# Antibody Fv substitutions against a HicB-like antitoxin domain

The target is a HicB-like antitoxin domain-containing protein from Companilactobacillus mishanensis. The site spans a group of strands, their adjoining loops and a neighbouring helix.

Target sequence: MKAVYPVTMIKCDRDYSPYYINIPDFDFSFHAENIVDAMETARQNICKRIMKLNREGKVIPKSNSIIPTTYQSDIITLIDIDTDKYLNLPEKKRFKVMF

Starting Fv: VH: EVKLEESGGGLVQPGGSMKLSCAASGFDFDLYAMDWVRQSPEKGLEWVAEIQFESTSGAIHYAESVKGRFTVSRDDSKSSVYLQMNSLRAEDTGIYYCSGGQHRYWGQGTLVTVSA VL: QVVLTQSPGIMSASPGEKVTITCSASSSVVKVYWFQQKPGTSPKLWIYSTSKLASGVPARFRGSGSGTSYSLTISRMEAEDAATYYCQQDFFRPRTFGGGTKLEIK

The two are predicted to dock like this:
Amino acid sequence: MKAVYPVTMIKCDRDYSPYYINIPDFDFSFHAENIVDAMETARQNICKRIMKLNREGKVIPKSNSIIPTTYQSDIITLIDIDTDKYLNLPEKKRFKVMF
Amino acid sequence: EVKLEESGGGLVQPGGSMKLSCAASGFDFDLYAMDWVRQSPEKGLEWVAEIQFESTSGAIHYAESVKGRFTVSRDDSKSSVYLQMNSLRAEDTGIYYCSGGQHRYWGQGTLVTVSA
Amino acid sequence: QVVLTQSPGIMSASPGEKVTITCSASSSVVKVYWFQQKPGTSPKLWIYSTSKLASGVPARFRGSGSGTSYSLTISRMEAEDAATYYCQQDFFRPRTFGGGTKLEIK
Repeated sequence: MKAVYPVTMIKCDRDYSPYYINIPDFDFSFHAENIVDAMETARQNICKRIMKLNREGKVIPKSNSIIPTTYQSDIITLIDIDTDKYLNLPEKKRFKVMF
Repeated sequence: EVKLEESGGGLVQPGGSMKLSCAASGFDFDLYAMDWVRQSPEKGLEWVAEIQFESTSGAIHYAESVKGRFTVSRDDSKSSVYLQMNSLRAEDTGIYYCSGGQHRYWGQGTLVTVSA
Repeated sequence: QVVLTQSPGIMSASPGEKVTITCSASSSVVKVYWFQQKPGTSPKLWIYSTSKLASGVPARFRGSGSGTSYSLTISRMEAEDAATYYCQQDFFRPRTFGGGTKLEIK
């Protein structure tokens, strides 16, 4: 399954992991140290949530390219996902780079 | 079914030490921050410590009231989080919960009593 | 750190009465979470992302607010709604909770 979802990021005034990330379609928020980690974390979590919803026979949020306007944010991006790539991705190999 | 189960609480004297454990199952433990939250009649719910998941470099944060005395750790292979508590004070008395899943999942709590 | 001030600290309501509990933040936060707790039990997520009801929460509950001002409303009080309610924010580190509002049935 291929889809896109908006992700918002806002920089906090706090120290470590200064980015606050919100994924509105999945009601998931987390802090990250940098934007690259934030994007990869978002992709992994979205894919895992979709797979869990599918196994439970629950409604999966439709692909959404609408930029949220109700969230205060410094950065808004669309994250593309492909659950078939996630299903076929083996456990971490000893020298592979995470996607 | 998601389950969080705290253990290791009990009675301890001021200045003593204690280690709490939390075993988790039924969710993607390695993709969530885990927290310790305590509760007392006087202070209500009070966040104690957070340990981020590994893909965010495992950053650790403490409440000011416990900084330097408490140490949080996690072992993703065992789906477990730990709280080492040193130099315990009467004001550390309370029920200690572990929490995860974007604040959705809470254990039943373990009571820590610090009393002479 | 961000202080969440809940009001009132304690209140009573008769069955069928409308109940409003407020949560005021010392700095603007993005969203709040609400937890219900009954004696002898752990907190339960009740409302997330300011206004979304957690699974199994009755439709008479409503969350609203933005910035520094948030509220939980019960359109018509039921006896089973008697509990302590906590608001929480996770935007600023450290994560903080309100002091709680104990809601009693008359």

Numbering is sequential along each chain. All structures and binding outcomes were computed, not measured. Each variant was built on, and compared with, the best design so far, called the template.

## Around target Asp27 and Ser29

Binding-wise, the variant combining VH p.Phe53Val and VL p.Lys52Arg was predicted to be about unchanged. In CDR-H2, valine gave up the ring's packing on target Thr41. In CDR-L2, arginine lost lysine's salt bridge to target Asp27 and only grazed Pro24. Neither contact seemed essential.

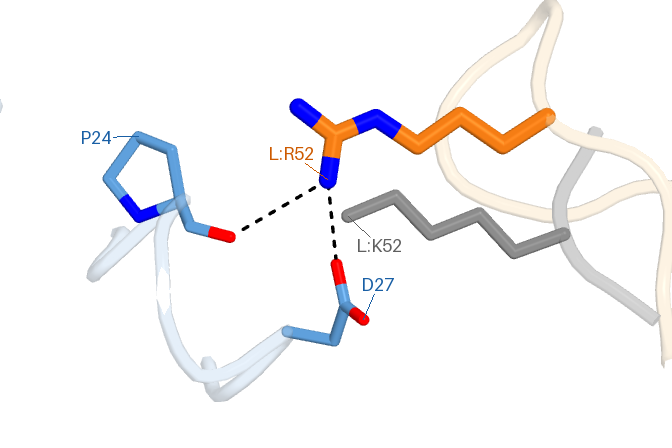
VL p.Lys52Arg beside target Pro24 and Asp27, with the old side chain gray, the new one orange and target residues blue. In every panel, a dashed line is a polar contact in that particular model; the description keeps to bonds found in a majority of the models.

With VH p.Gln102Trp, the binder appeared to bind less tightly in the model. This CDR-H3 glutamine had rested against target Ser29 and hydrogen-bonded to its backbone. Tryptophan could not be placed reliably, so a poor fit for its bulky ring is only an inference.

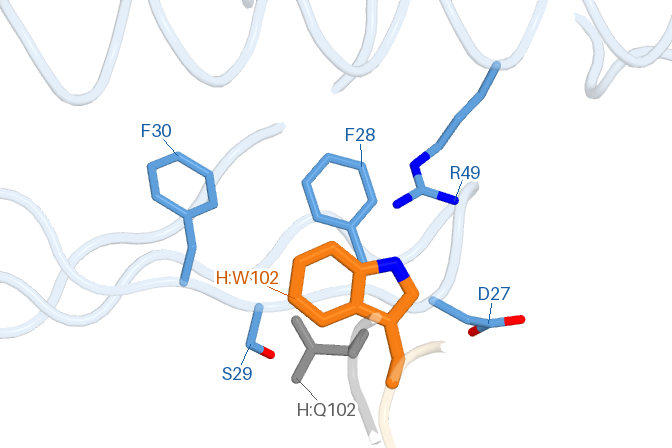
VH p.Gln102Trp with target Phe28, Ser29 and Phe30.

The thing to know about VL p.Lys31Asn is that it left the predicted interaction much as it was. The CDR-L1 lysine had hydrogen-bonded to target Asn22 and Ser29, whereas the shorter asparagine just brushed Tyr20. A new hydrogen bond from VH Gln102 to target Ser29 may have compensated.

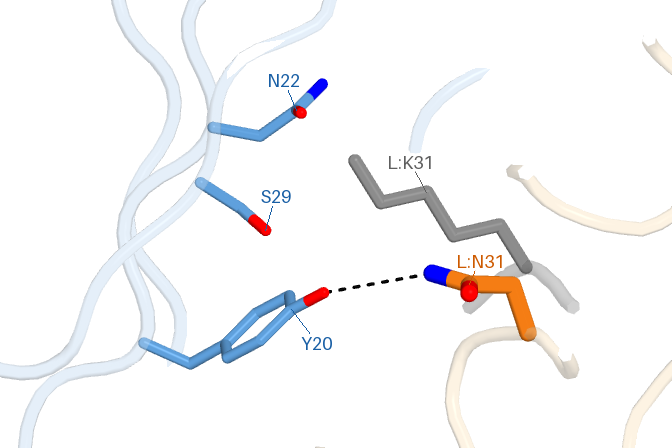
VL p.Lys31Asn with target Tyr20, Asn22 and Ser29.

What VH p.Gln102Arg did to predicted binding was weaken it greatly. Again, no dependable pose replaced glutamine's contact with target Ser29. Since arginine and tryptophan both failed, this spot probably suits a smaller, neutral side chain able to pair with the strand's backbone.

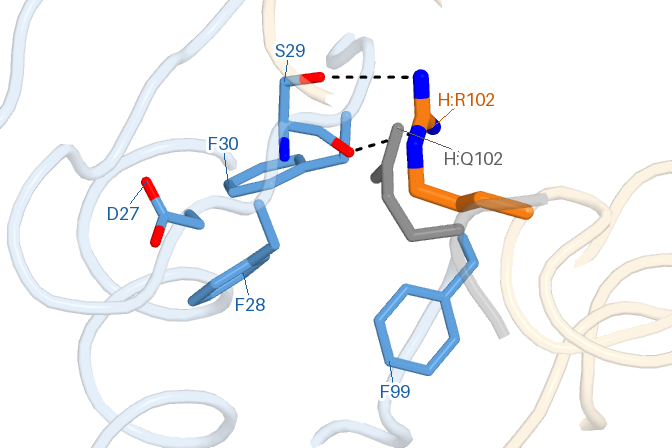
VH p.Gln102Arg with target Asp27, Phe28 and Ser29.

The VL p.Lys52Thr variant showed essentially unchanged computed binding. Short, uncharged threonine lost the salt bridge to target Asp27 and found no lasting replacement. Exposed ion pairs often contribute little because water competes for both partners, which may have applied here.

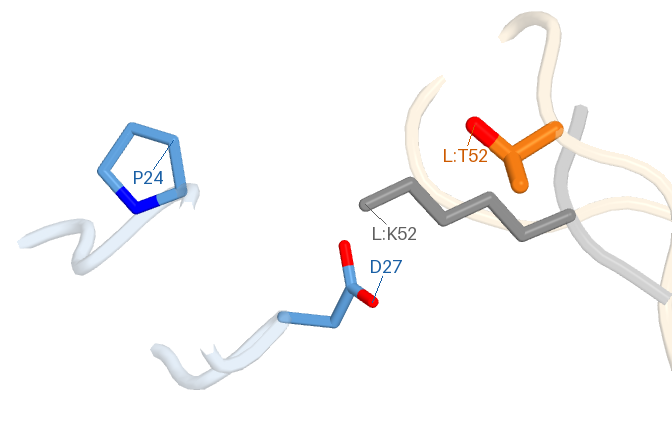
VL p.Lys52Thr near target Pro24 and Asp27.

For VL p.Ser49Arg, modelled binding was about the same. The CDR-L2 serine had scarcely reached target Asp27. Arginine formed a salt bridge with it, lay against Pro24, and hydrogen-bonded to Tyr71 and the Pro24 backbone. However, VL Lys52 lost its own bridge, so the new charge may largely have replaced the old one.

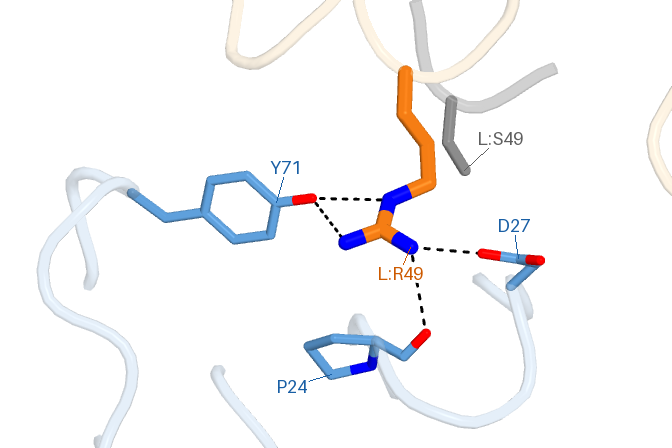
VL p.Ser49Arg with target Pro24, Asp27 and Tyr71.

VH p.Arg104Asn made no clear difference to predicted complex formation. The CDR-H3 arginine had only skimmed target Asp27, and asparagine made no stable contact, so there was probably little to lose. The starting design remained the template.

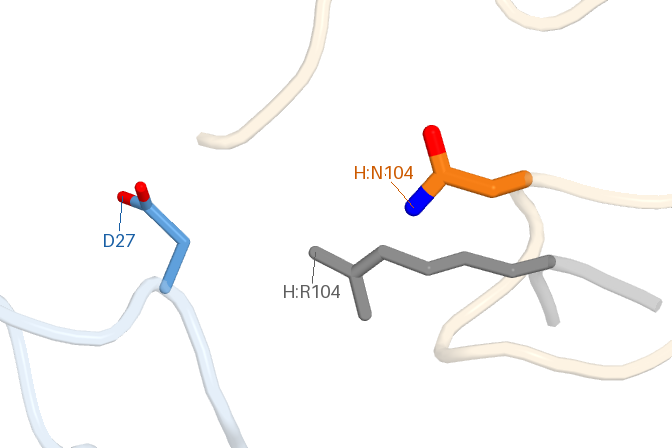
VH p.Arg104Asn near target Asp27.

## Target His31, Tyr20 and the helix

With VL p.Arg95Tyr, the binder was predicted to bind more tightly. The CDR-L3 arginine had made no consistent target contact. Tyrosine packed against target His31 and hydrogen-bonded to it, plausibly because a ring bearing a hydroxyl complements a polar imidazole. VH Thr56 also gained packing on target Thr41, and VL Val30 on target Tyr71. This variant became the template.

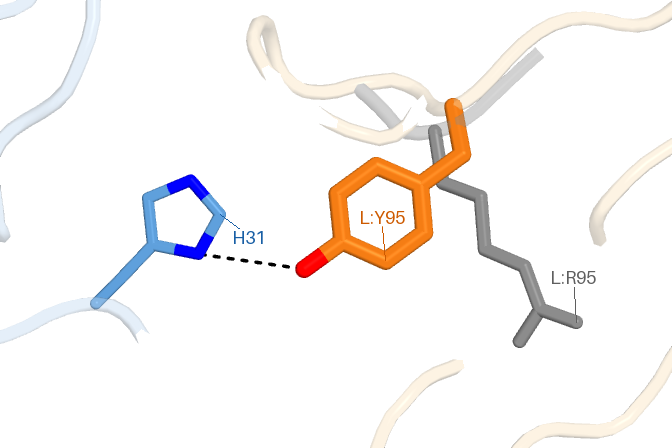
VL p.Arg95Tyr beside target His31.

Together, VL p.Val30Leu and VL p.Lys31Pro sharply weakened the computed interaction. Valine had nestled against target Tyr20 and Tyr71, while leucine made only glancing contact with Ile10, Tyr20 and Gln72. Proline stayed on Tyr20 but lost lysine's Tyr71 packing and its hydrogen bonds to Asn22 and Ser29. Asparagine had shed those bonds harmlessly, so altered CDR-L1 shape or packing is the likelier cause, though neither substitution was isolated.

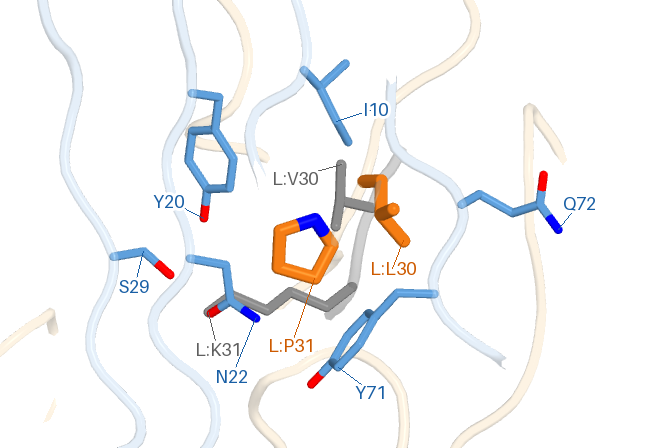
VL p.Val30Leu and VL p.Lys31Pro with target Tyr20, Asn22, Ser29 and Tyr71.

What VH p.Tyr32His plus VL p.Lys52Arg did to predicted binding was weaken it. The CDR-H1 tyrosine had packed on target Phe28 and Arg49 and hydrogen-bonded to the latter, but the smaller histidine held neither. VL Arg52 preserved the salt bridge to target Asp27 this time. That points toward the lost tyrosine, although it was never changed alone.

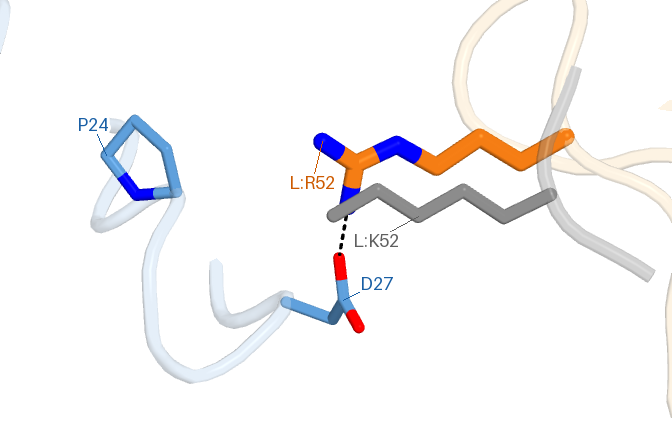
VL p.Lys52Arg with target Pro24 and Asp27.

The VH p.Thr56Pro variant showed improved binding in the prediction and became the template. Threonine's packing on target Thr41 disappeared, and proline made no persistent contact in this model, while VL Val30 gained packing on target Ile10. These contacts do not readily explain the gain. Proline may have stiffened CDR-H2 in a useful shape.

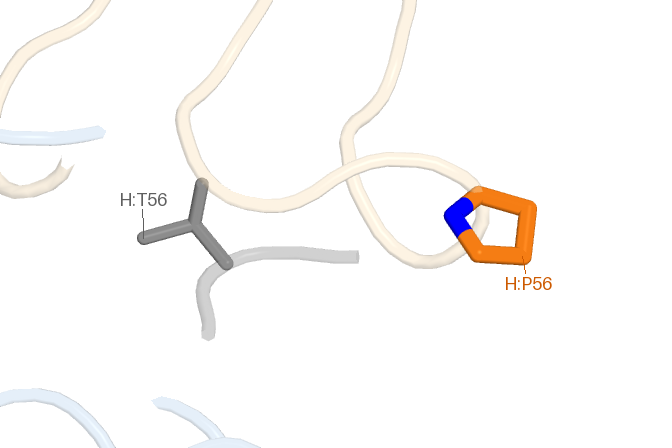
VH p.Thr56Pro, with the old binder laid onto the new pose and no target residue close enough to draw.

Binding-wise, the variant with VH p.Asp30Glu and VH p.His103Phe was predicted to be impaired. Neither position, in CDR-H1 and CDR-H3 respectively, engaged the target steadily before or after. Elsewhere, VL Arg93 lost a salt bridge to target Asp15, while VH Gln102 and Arg104 gained contacts with target Phe28 and Asp27. The cause remained unclear.

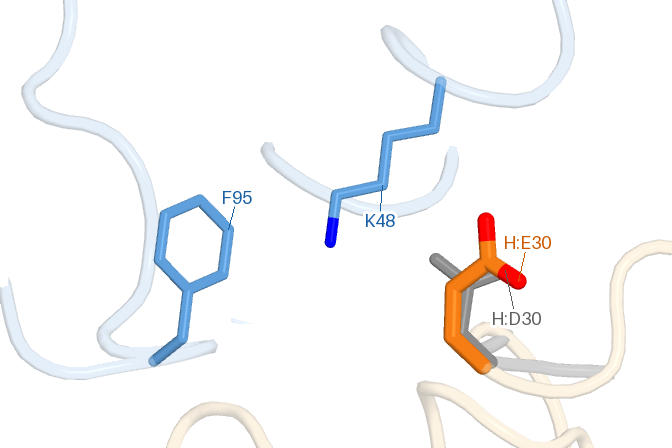
VH p.Asp30Glu with target Lys48 and Phe95.

## CDR-L3 against the target's loop and strands

Pairing VH p.Gln52Ser with VL p.Arg93Tyr gave a gain in modelled complex formation. In CDR-H2, serine dropped glutamine's marginal contact with target His31. In CDR-L3, arginine had packed on target Asp15 and His31, forming a salt bridge with Asp15. Tyrosine instead lay against Arg14, Tyr16 and His31, and the VL Phe91 backbone gained a hydrogen bond to target Arg14. Aromatic packing may suit this patch better than an ion pair, but the credit cannot be divided. Both substitutions entered the template.

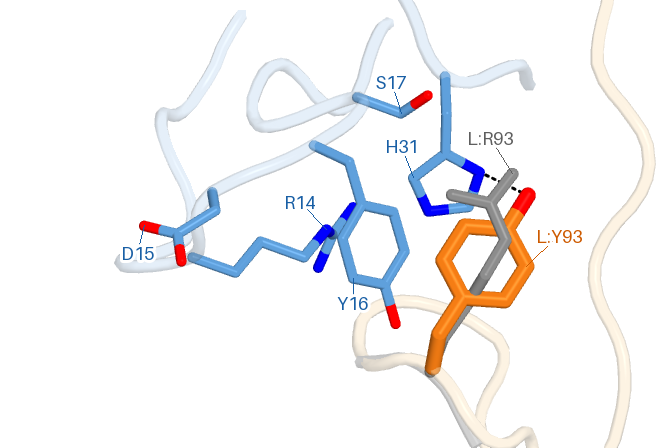
VL p.Arg93Tyr with target Arg14, Asp15, Tyr16 and His31.

With VL p.Asp90Tyr, the binder was predicted to bind far less tightly. Aspartate had packed against and hydrogen-bonded to target Tyr20, while its backbone bonded to His31. Tyrosine kept only faint contact with either. VH Ser57, VH Gln102 and VL Val30 also lost packing, suggesting that the large ring shifted the whole Fv.

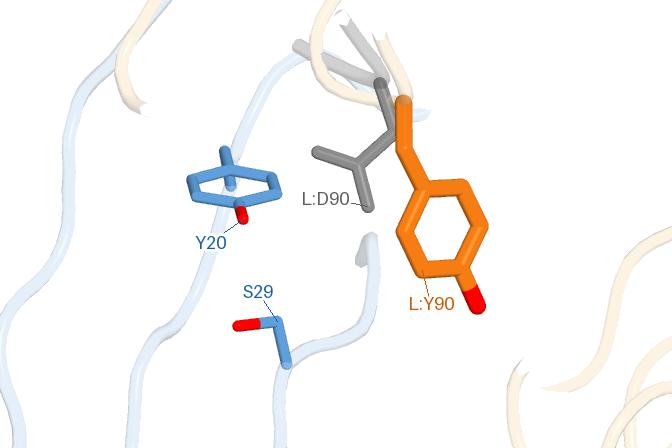
VL p.Asp90Tyr with target Tyr20 and Ser29.

The thing to know about VL p.Asp90His is that it weakened the predicted interaction, though less severely. Histidine retained the backbone bond to target His31 but lost Tyr20, and the same packing elsewhere disappeared. Both results suggest that a compact acceptor for the Tyr20 hydroxyl fits here better than a ring.

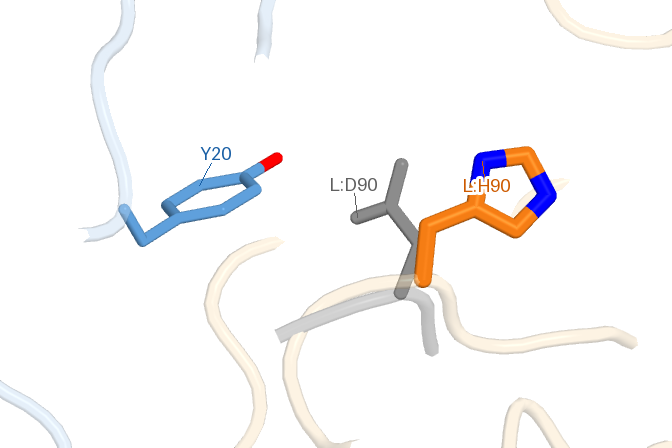
VL p.Asp90His beside target Tyr20.

## The assembled interface

The best design carried VH p.Gln52Ser, VH p.Thr56Pro, VL p.Arg93Tyr and VL p.Arg95Tyr. Its predicted binding was far better than the start's, with a confidently modelled interface. In this complex, VH Pro56 did pack on target Asp37 and Glu40, whereas VL Tyr95 no longer showed steady contact with target His31.

Final Fv: VH: EVKLEESGGGLVQPGGSMKLSCAASGFDFDLYAMDWVRQSPEKGLEWVAEISFESPSGAIHYAESVKGRFTVSRDDSKSSVYLQMNSLRAEDTGIYYCSGGQHRYWGQGTLVTVSA VL: QVVLTQSPGIMSASPGEKVTITCSASSSVVKVYWFQQKPGTSPKLWIYSTSKLASGVPARFRGSGSGTSYSLTISRMEAEDAATYYCQQDFFYPYTFGGGTKLEIK

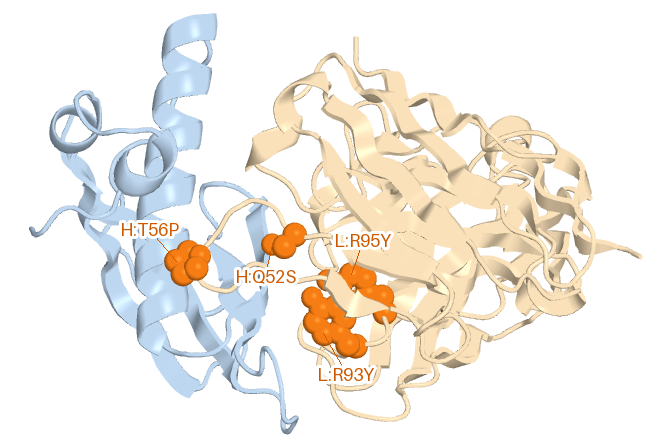
The whole final complex, with the target pale blue, the binder pale orange and side chains differing from the start as orange spheres.

## What this target wants from a binder

The predictions favor a small acceptor at VL 90 facing target Tyr20, and glutamine at VH 102 against the target Ser29 backbone. They also favor tyrosines at VL 95 and, with weaker evidence from paired substitutions, at VL 93 near target His31 and at VH 32 against target Phe28 and Arg49. Proline at VH 56 was preferred, possibly for loop shape.

They argue against rings at VL 90, tryptophan or arginine at VH 102, and the leucine–proline pair at VL 30 and 31. Adding or removing positive charge around target Asp27 made little predicted difference.